Side-chain swaps in a minibinder against shikimate kinase

The target is a bacterial shikimate kinase.

Target sequence: MCRCVVSGLFPRSLGYCKLDPQMEQKNKRIVLTGFMGVGKSTVARHLSRLTAKRYADLDDEIERISGSTIKRIVEEDGIDQFRALETEVLADLLKDGRTSIISLGGGAWITEKNRSMIKSNGVVAVWLETTFDHCWRNIRFSRKERPLVKNKRQAKRLFEEREKVYCLADWHFVIDRGYNSFDIAQRIAADVFSIDARRSGRRRKRL

Starting binder sequence: SEEREADRLFNEINRALYERLSDFPILEEAKQTAYELWKRLGLEKMREYYAMIEEVGAEEALREFKPIVEEAKRRE

The predicted pose of the binder on its target:
Amino acid sequence: MCRCVVSGLFPRSLGYCKLDPQMEQKNKRIVLTGFMGVGKSTVARHLSRLTAKRYADLDDEIERISGSTIKRIVEEDGIDQFRALETEVLADLLKDGRTSIISLGGGAWITEKNRSMIKSNGVVAVWLETTFDHCWRNIRFSRKERPLVKNKRQAKRLFEEREKVYCLADWHFVIDRGYNSFDIAQRIAADVFSIDARRSGRRRKRL
Amino acid sequence: SEEREADRLFNEINRALYERLSDFPILEEAKQTAYELWKRLGLEKMREYYAMIEEVGAEEALREFKPIVEEAKRRE
């Protein structure tokens, strides 16, 4: 049997051998995209536990590095400067390679340059797909200010516009009614990371 | 659900496209075509697209199916 370097730990330099799906997935990295209110951060936290991989939220990283809130950056420096900073911070996270699960803010995936950069770094994009009504319930009861969301009609129009770009993600995972963020994280762990989530942290269902 | 079946099929199509296409703009166009076929024309049309990708090729499938999507968009 060929003993090859596991693709997830090192660049392949010799013949490729498939030893174990989990070992092949050790270097797998993803970004999570989807509309505001879909629950990306909650899914990312569950997925981080299930896969034992480090995660970061892109918007949190931007605020940490800049020392300012995104709202303030946009108000003081403008949206173009924010988008430039967003792309730079994303590039740094991708280059660093230590963060395997990156939750994207609302507009980061919409930018073509960011999508191209994610792809060229071998990072897989995952769309958390749901209904507008599901997102709206979370937006409406959120304490976060959302400058692009003035009312439900505008939010729905934005949702529909962005759906046309979210669909460009490599994986689509619909969040059906009745499924929670942990269930979705388990599906992603199984399908994208090839991890048997039933053994690694699956919660037993009790009635 | 039909939505889950569509997602499962889309994930298979994306894998097939990724294996066959390296040009990023063409890849995005092909992915979007798959999604539009499902949303506008239904799961059966999406299955036809997948079958053609596998049997003939991704670029040929895109040339065949993108006009169908564009026509459906015009009639809305």

All structures and binding effects here are computed predictions, not laboratory measurements.

Q: Round 1 tries Asp7→His on the starting binder, the first baseline. Asp7, in helix 1, touches target His172 and Val174, hydrogen-bonds to the Val174 backbone and lies near the similarly charged Glu129. What happens to binding?

A: It is predicted to go down, so the baseline stays. His7 touches target Trp171 instead, the binder shifts, and its Arg4 loses a salt bridge to target Asp176. The lost backbone bond may help position helix 1.

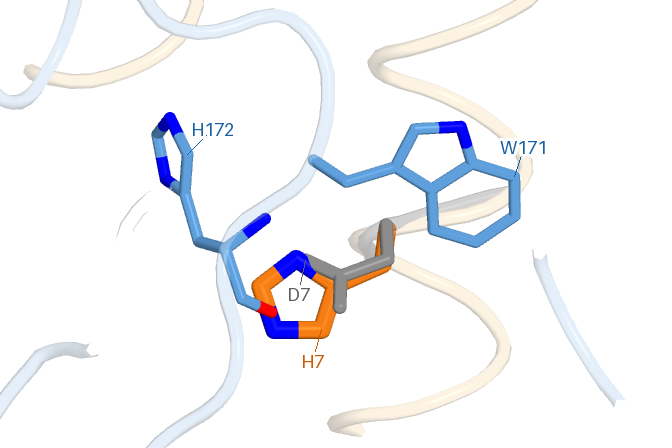
Asp7→His near target Trp171 and His172 (blue), with the old side chain gray, the new one orange and the old binder overlaid on the new pose. Dashes in these pictures mark polar contacts in a single prediction; the text counts only contacts that most of the models share.

Q: Round 2 tries Leu27→Trp + Lys31→Ile in helix 2. Leu27 touches target Lys119, while Lys31 touches target Leu168, bonds to its backbone and forms a salt bridge with Asp170. Is this variant worth pursuing?

A: No, it is predicted to bind worse and is dropped. Trp27 still meets target Lys119 and Ile31 meets Leu168, but the pose shifts. Losing lysine's polar bonds is a plausible cause, though the bulky tryptophan may contribute.

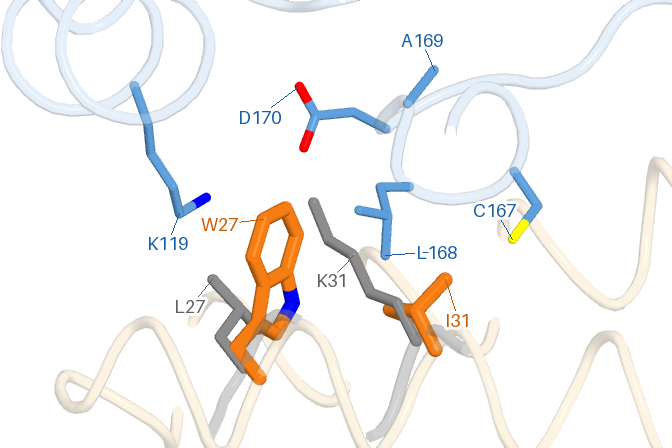
Leu27→Trp + Lys31→Ile with target Lys119, Leu168 and Asp170.

Q: Round 3 tries Gln32→Arg in helix 2, where Gln32 hydrogen-bonds to the backbone of target Lys164. Which label fits: beneficial, detrimental or neutral?

A: Beneficial, by prediction, and this becomes the baseline. Arg32 keeps the bond and adds contact with target Leu168, probably because its longer chain can lie along the leucine.

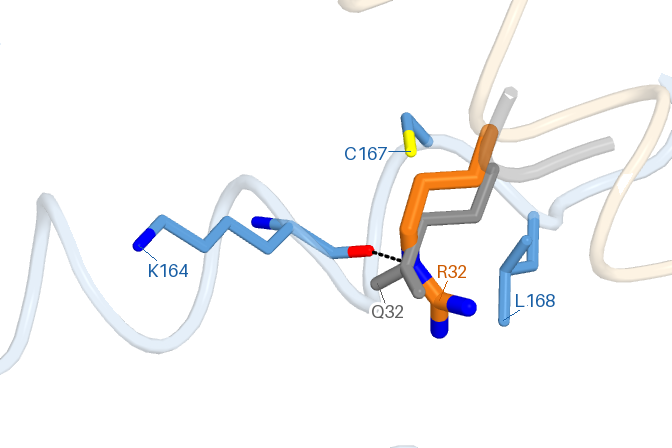
Gln32→Arg with target Lys164, Cys167 and Leu168.

Q: Round 4 tries Glu28→Ala in helix 2. Glu28 forms a salt bridge with target Arg115 and rests against Leu168. What does the swap do to affinity?

A: It sharply lowers predicted affinity, and the baseline stays. Ala28 only grazes target Leu168, and binder Phe24 loses contact with target Ser116. Alanine likely lacks both the charge and the reach this site favors.

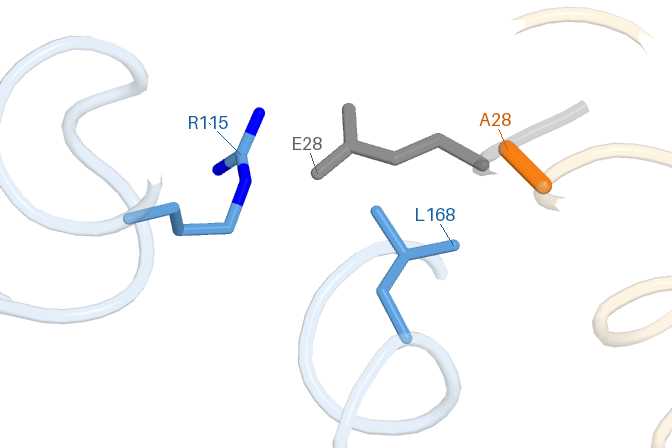
Glu28→Ala with target Arg115 and Leu168.

Q: Round 5 tries Asn14→Leu in helix 1. Asn14 touches target Asp170 and hydrogen-bonds to its backbone. Does this make a better binder?

A: No, the prediction is a worse one, so Asn14 stays. Leu14 still touches target Asp170, but binder Asp7 loses contact with target His172. Leucine's side chain cannot hydrogen-bond, which probably explains the decline.

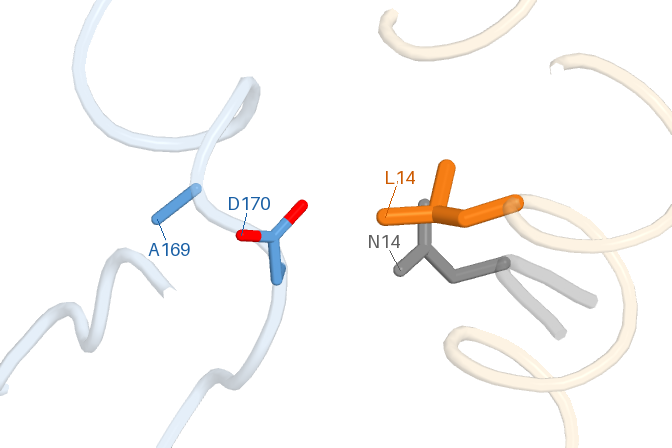
Asn14→Leu with target Ala169 and Asp170.

Q: Round 6 tries Asp7→Leu + Glu28→Val. Asp7 bonds to the backbone of target Val174, and Glu28 pairs with target Arg115. What happens to binding?

A: It is predicted to fall steeply, and neither swap is kept. The binder cannot be placed reliably, so its new contacts are unknown. Removing a polar anchor from each helix may be responsible, though losing Glu28 alone is already costly in round 4.

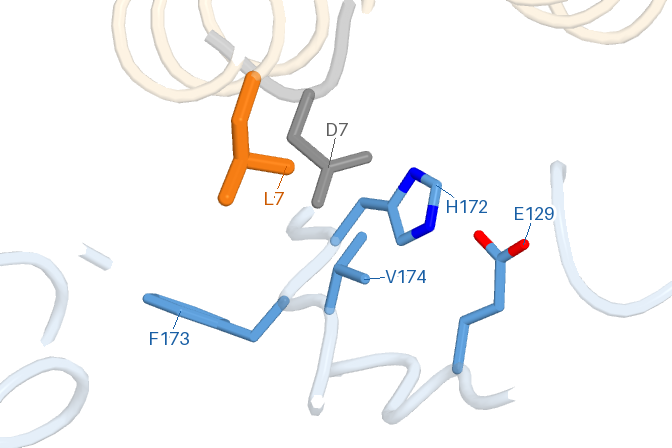
Asp7→Leu with target Glu129, His172 and Val174.

Q: Round 7 tries Tyr18→Met in helix 1. In the baseline, Tyr18 lies against target Lys119 and Asp170 and hydrogen-bonds to the latter. Is this variant worth pursuing?

A: Yes, it is predicted to bind far better and becomes the baseline. Met18 simply touches target Asp170, so the contacts do not explain the gain. Perhaps a flexible chain fits here more easily than a rigid ring.

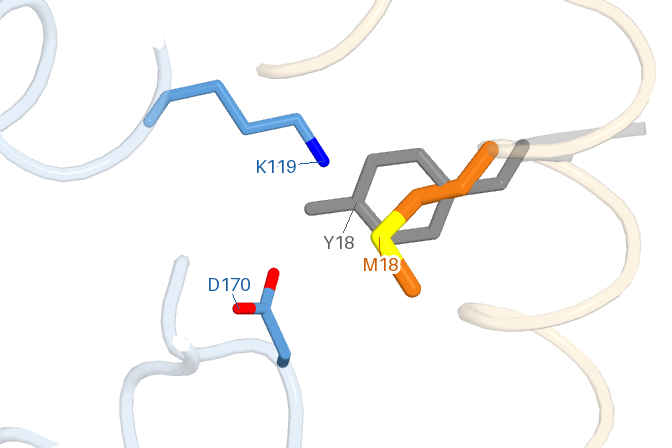
Tyr18→Met with target Lys119 and Asp170.

Q: Round 8 tries Asp7→His + Tyr35→His. Asp7 bonds to the backbone of target Val174. Tyr35, in helix 2, touches target Trp127, Glu163 and Cys167 and hydrogen-bonds to Glu163. Is the pair beneficial, detrimental or neutral?

A: Detrimental to predicted binding, so the baseline stays. His7 bonds to target Glu129 in place of the Val174 backbone, and His35 loses target Trp127 and the bond to Glu163. Either swap could account for the decline.

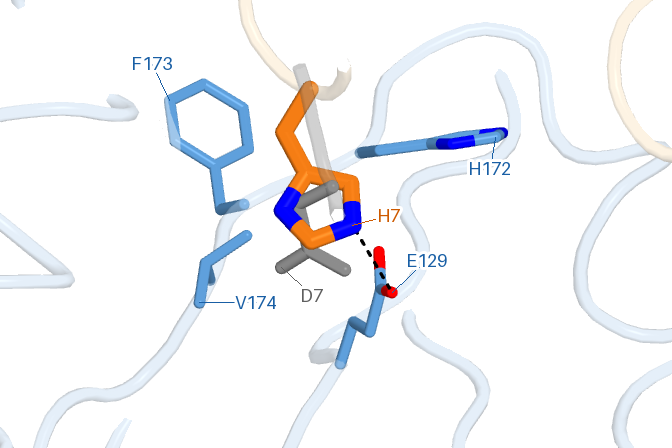
Asp7→His with target Glu129, His172 and Val174.

Q: Round 9 tries Phe24→Leu in helix 2, where Phe24 lies across target Arg115, Ser116 and Lys119. What does this do to affinity?

A: It lowers computed affinity, so Phe24 stays. Leu24 reaches only target Lys119, and a new salt bridge from binder Asp7 to target Arg187 does not make up the difference. The broad ring probably covers this target helix better.

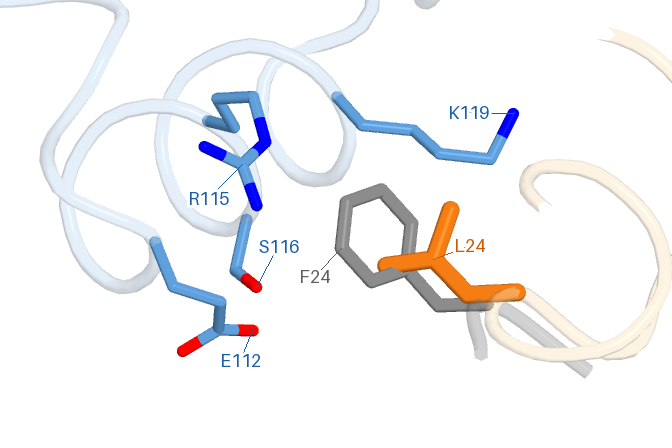
Phe24→Leu with target Arg115, Ser116 and Lys119.

Q: Round 10 tries Phe10→Lys + Met18→Arg in helix 1. Phe10 touches target His172, and Met18 touches target Asp170. Does this make a better binder?

A: No, it is predicted to be about the same and is not kept. Lys10 forms a salt bridge with target Glu129. Arg18 forms another with target Asp170, touches Lys119 and bonds to the Val123 backbone. However, binder Arg4 loses its bridge to target Asp176. That loss, or the cost of pulling charges out of water, may offset the gains.

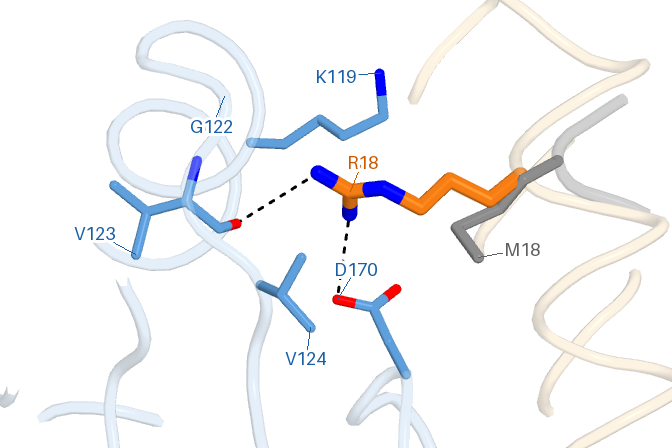
Met18→Arg with target Lys119, Val123 and Asp170.

Q: Round 11 tries Asp7→Glu + Tyr49→Arg. Asp7 bonds to the backbone of target Val174 and sits near Glu129, while Tyr49, in helix 3, has no lasting target contact. What happens to binding?

A: It is expected to stay about level, and the baseline is unchanged. Glu7 keeps the backbone bond, touches target Phe173 and forms a salt bridge with Arg187, while Arg49 finds no consistent partner. The contacts do not explain why no gain follows.

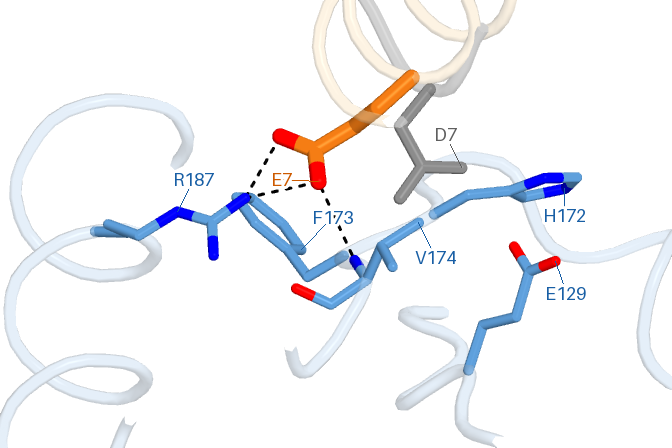
Asp7→Glu with target Phe173, Val174 and Arg187.

Q: Round 12 tries Tyr35→Gln. Tyr35 rests against target Trp127, Glu163 and Cys167, with a hydrogen bond to Glu163. Is this variant worth pursuing?

A: No, it is predicted to bind far worse and is dropped. No dependable arrangement of the complex emerges. Glutamine can hydrogen-bond, but probably cannot replace tyrosine's reach and broad aromatic surface.

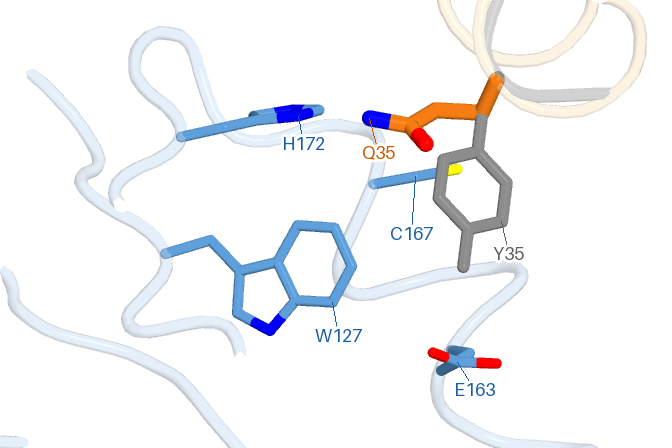
Tyr35→Gln, overlaid on the earlier design's pose, with target Trp127, Glu163 and Cys167.

Q: Round 13 tries Phe24→Asn + Tyr35→Lys. Phe24 covers target Arg115, Ser116 and Lys119, and Tyr35 covers target Trp127, Glu163 and Cys167. Is the pair beneficial, detrimental or neutral?

A: Strongly detrimental to modelled binding, so the baseline stays. The binder's position is too uncertain to assign contacts. Losing both rings likely removes important packing, consistent with rounds 9 and 12.

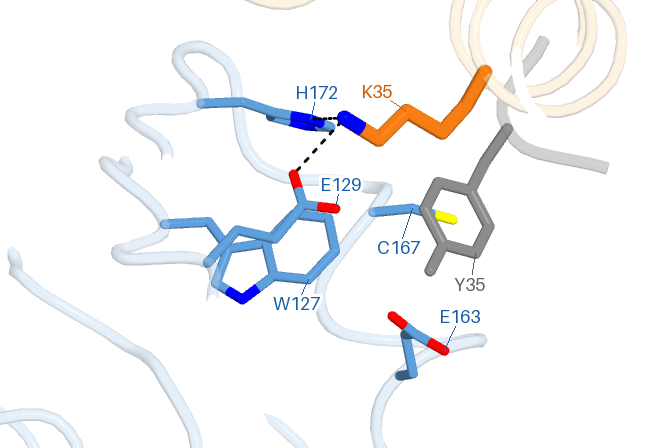
Tyr35→Lys with target Trp127, Glu163 and Cys167.

Q: Round 14 tries Asp7→Glu + Phe10→Gln. Both old residues touch target His172, and Asp7 also bonds to the backbone of target Val174 and lies near Glu129. What does the pair do to affinity?

A: It raises predicted affinity, giving a new baseline. Both new residues touch target His172, and Glu7 keeps the backbone bond while adding target Phe173 and a salt bridge to Arg187. Binder Tyr35 gains a hydrogen bond to target Glu129. The longer acid may suit the surrounding charges, but Glu7 also appears in the neutral round 11, so neither swap can take sole credit.

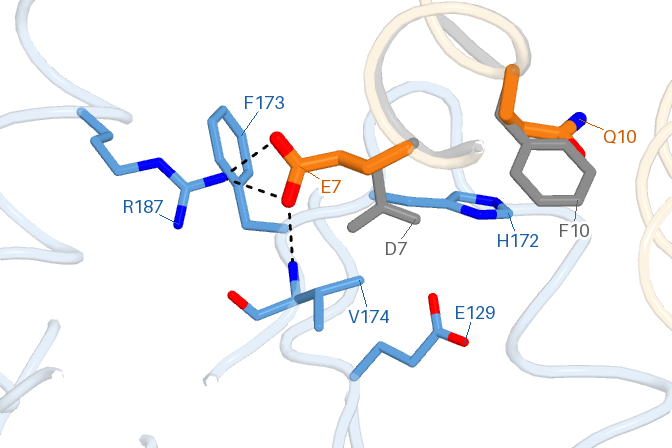
Asp7→Glu + Phe10→Gln with target Glu129, His172, Val174 and Arg187.

Q: Round 15 tries Gln10→Asn, where Gln10 rests against target His172. Does this make a better binder?

A: No, predicted binding is about the same, and Gln10 stays. The shorter Asn10 only brushes target His172, suggesting that close packing at this position matters little.

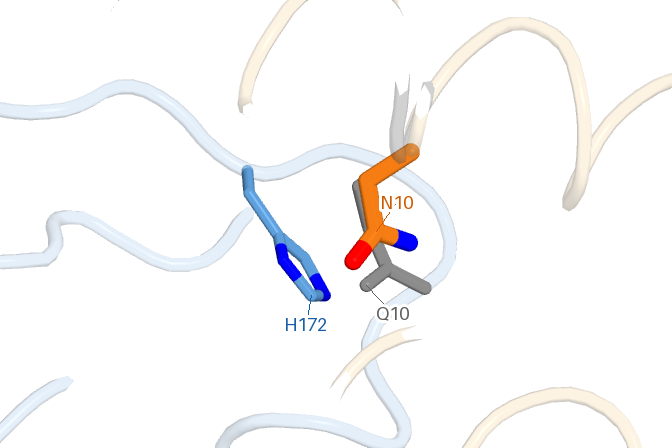
Gln10→Asn with target His172.

The best design overall carries Asp7→Glu + Phe10→Gln + Tyr18→Met + Gln32→Arg. It is predicted to bind far better than the start, with a confidently modelled interface.

Final binder sequence: SEEREAERLQNEINRALMERLSDFPILEEAKRTAYELWKRLGLEKMREYYAMIEEVGAEEALREFKPIVEEAKRRE

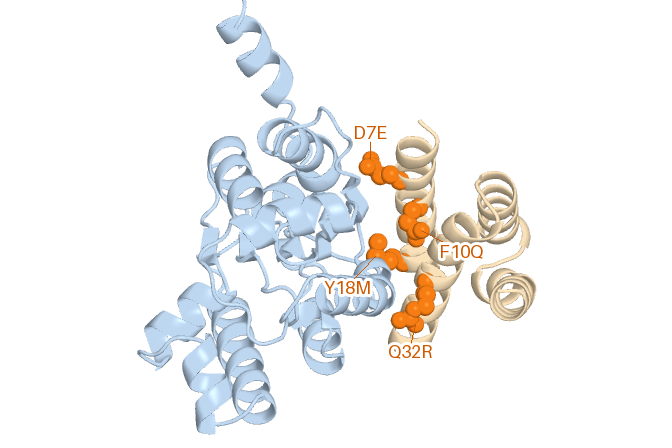
The final complex, with the target pale blue, the binder pale orange and side chains that differ from the start as orange spheres.

On binder helix 2, the predictions favor an acid at 28 facing target Arg115, tyrosine at 35 against target Trp127 and Glu163, and phenylalanine at 24 across target Arg115, Ser116 and Lys119. Arginine at 32 improves on glutamine. Lysine at 31, paired with target Asp170, seems worth keeping, though it is never changed alone.

On helix 1, they favor side chains that hydrogen-bond to the target backbone, namely asparagine at 14 and an acid at 7, with Glu7 plus a neutral amide at 10 faring best. Position 18 prefers methionine to tyrosine and may tolerate other flexible chains. Binder Arg4, Asn11 and Arg15 also meet the target but are untested.

The predictions argue against shrinking the rings at 24 and 35, putting histidine at 7, or trading polar anchors for nonpolar side chains, and they do not reliably reward extra salt bridges.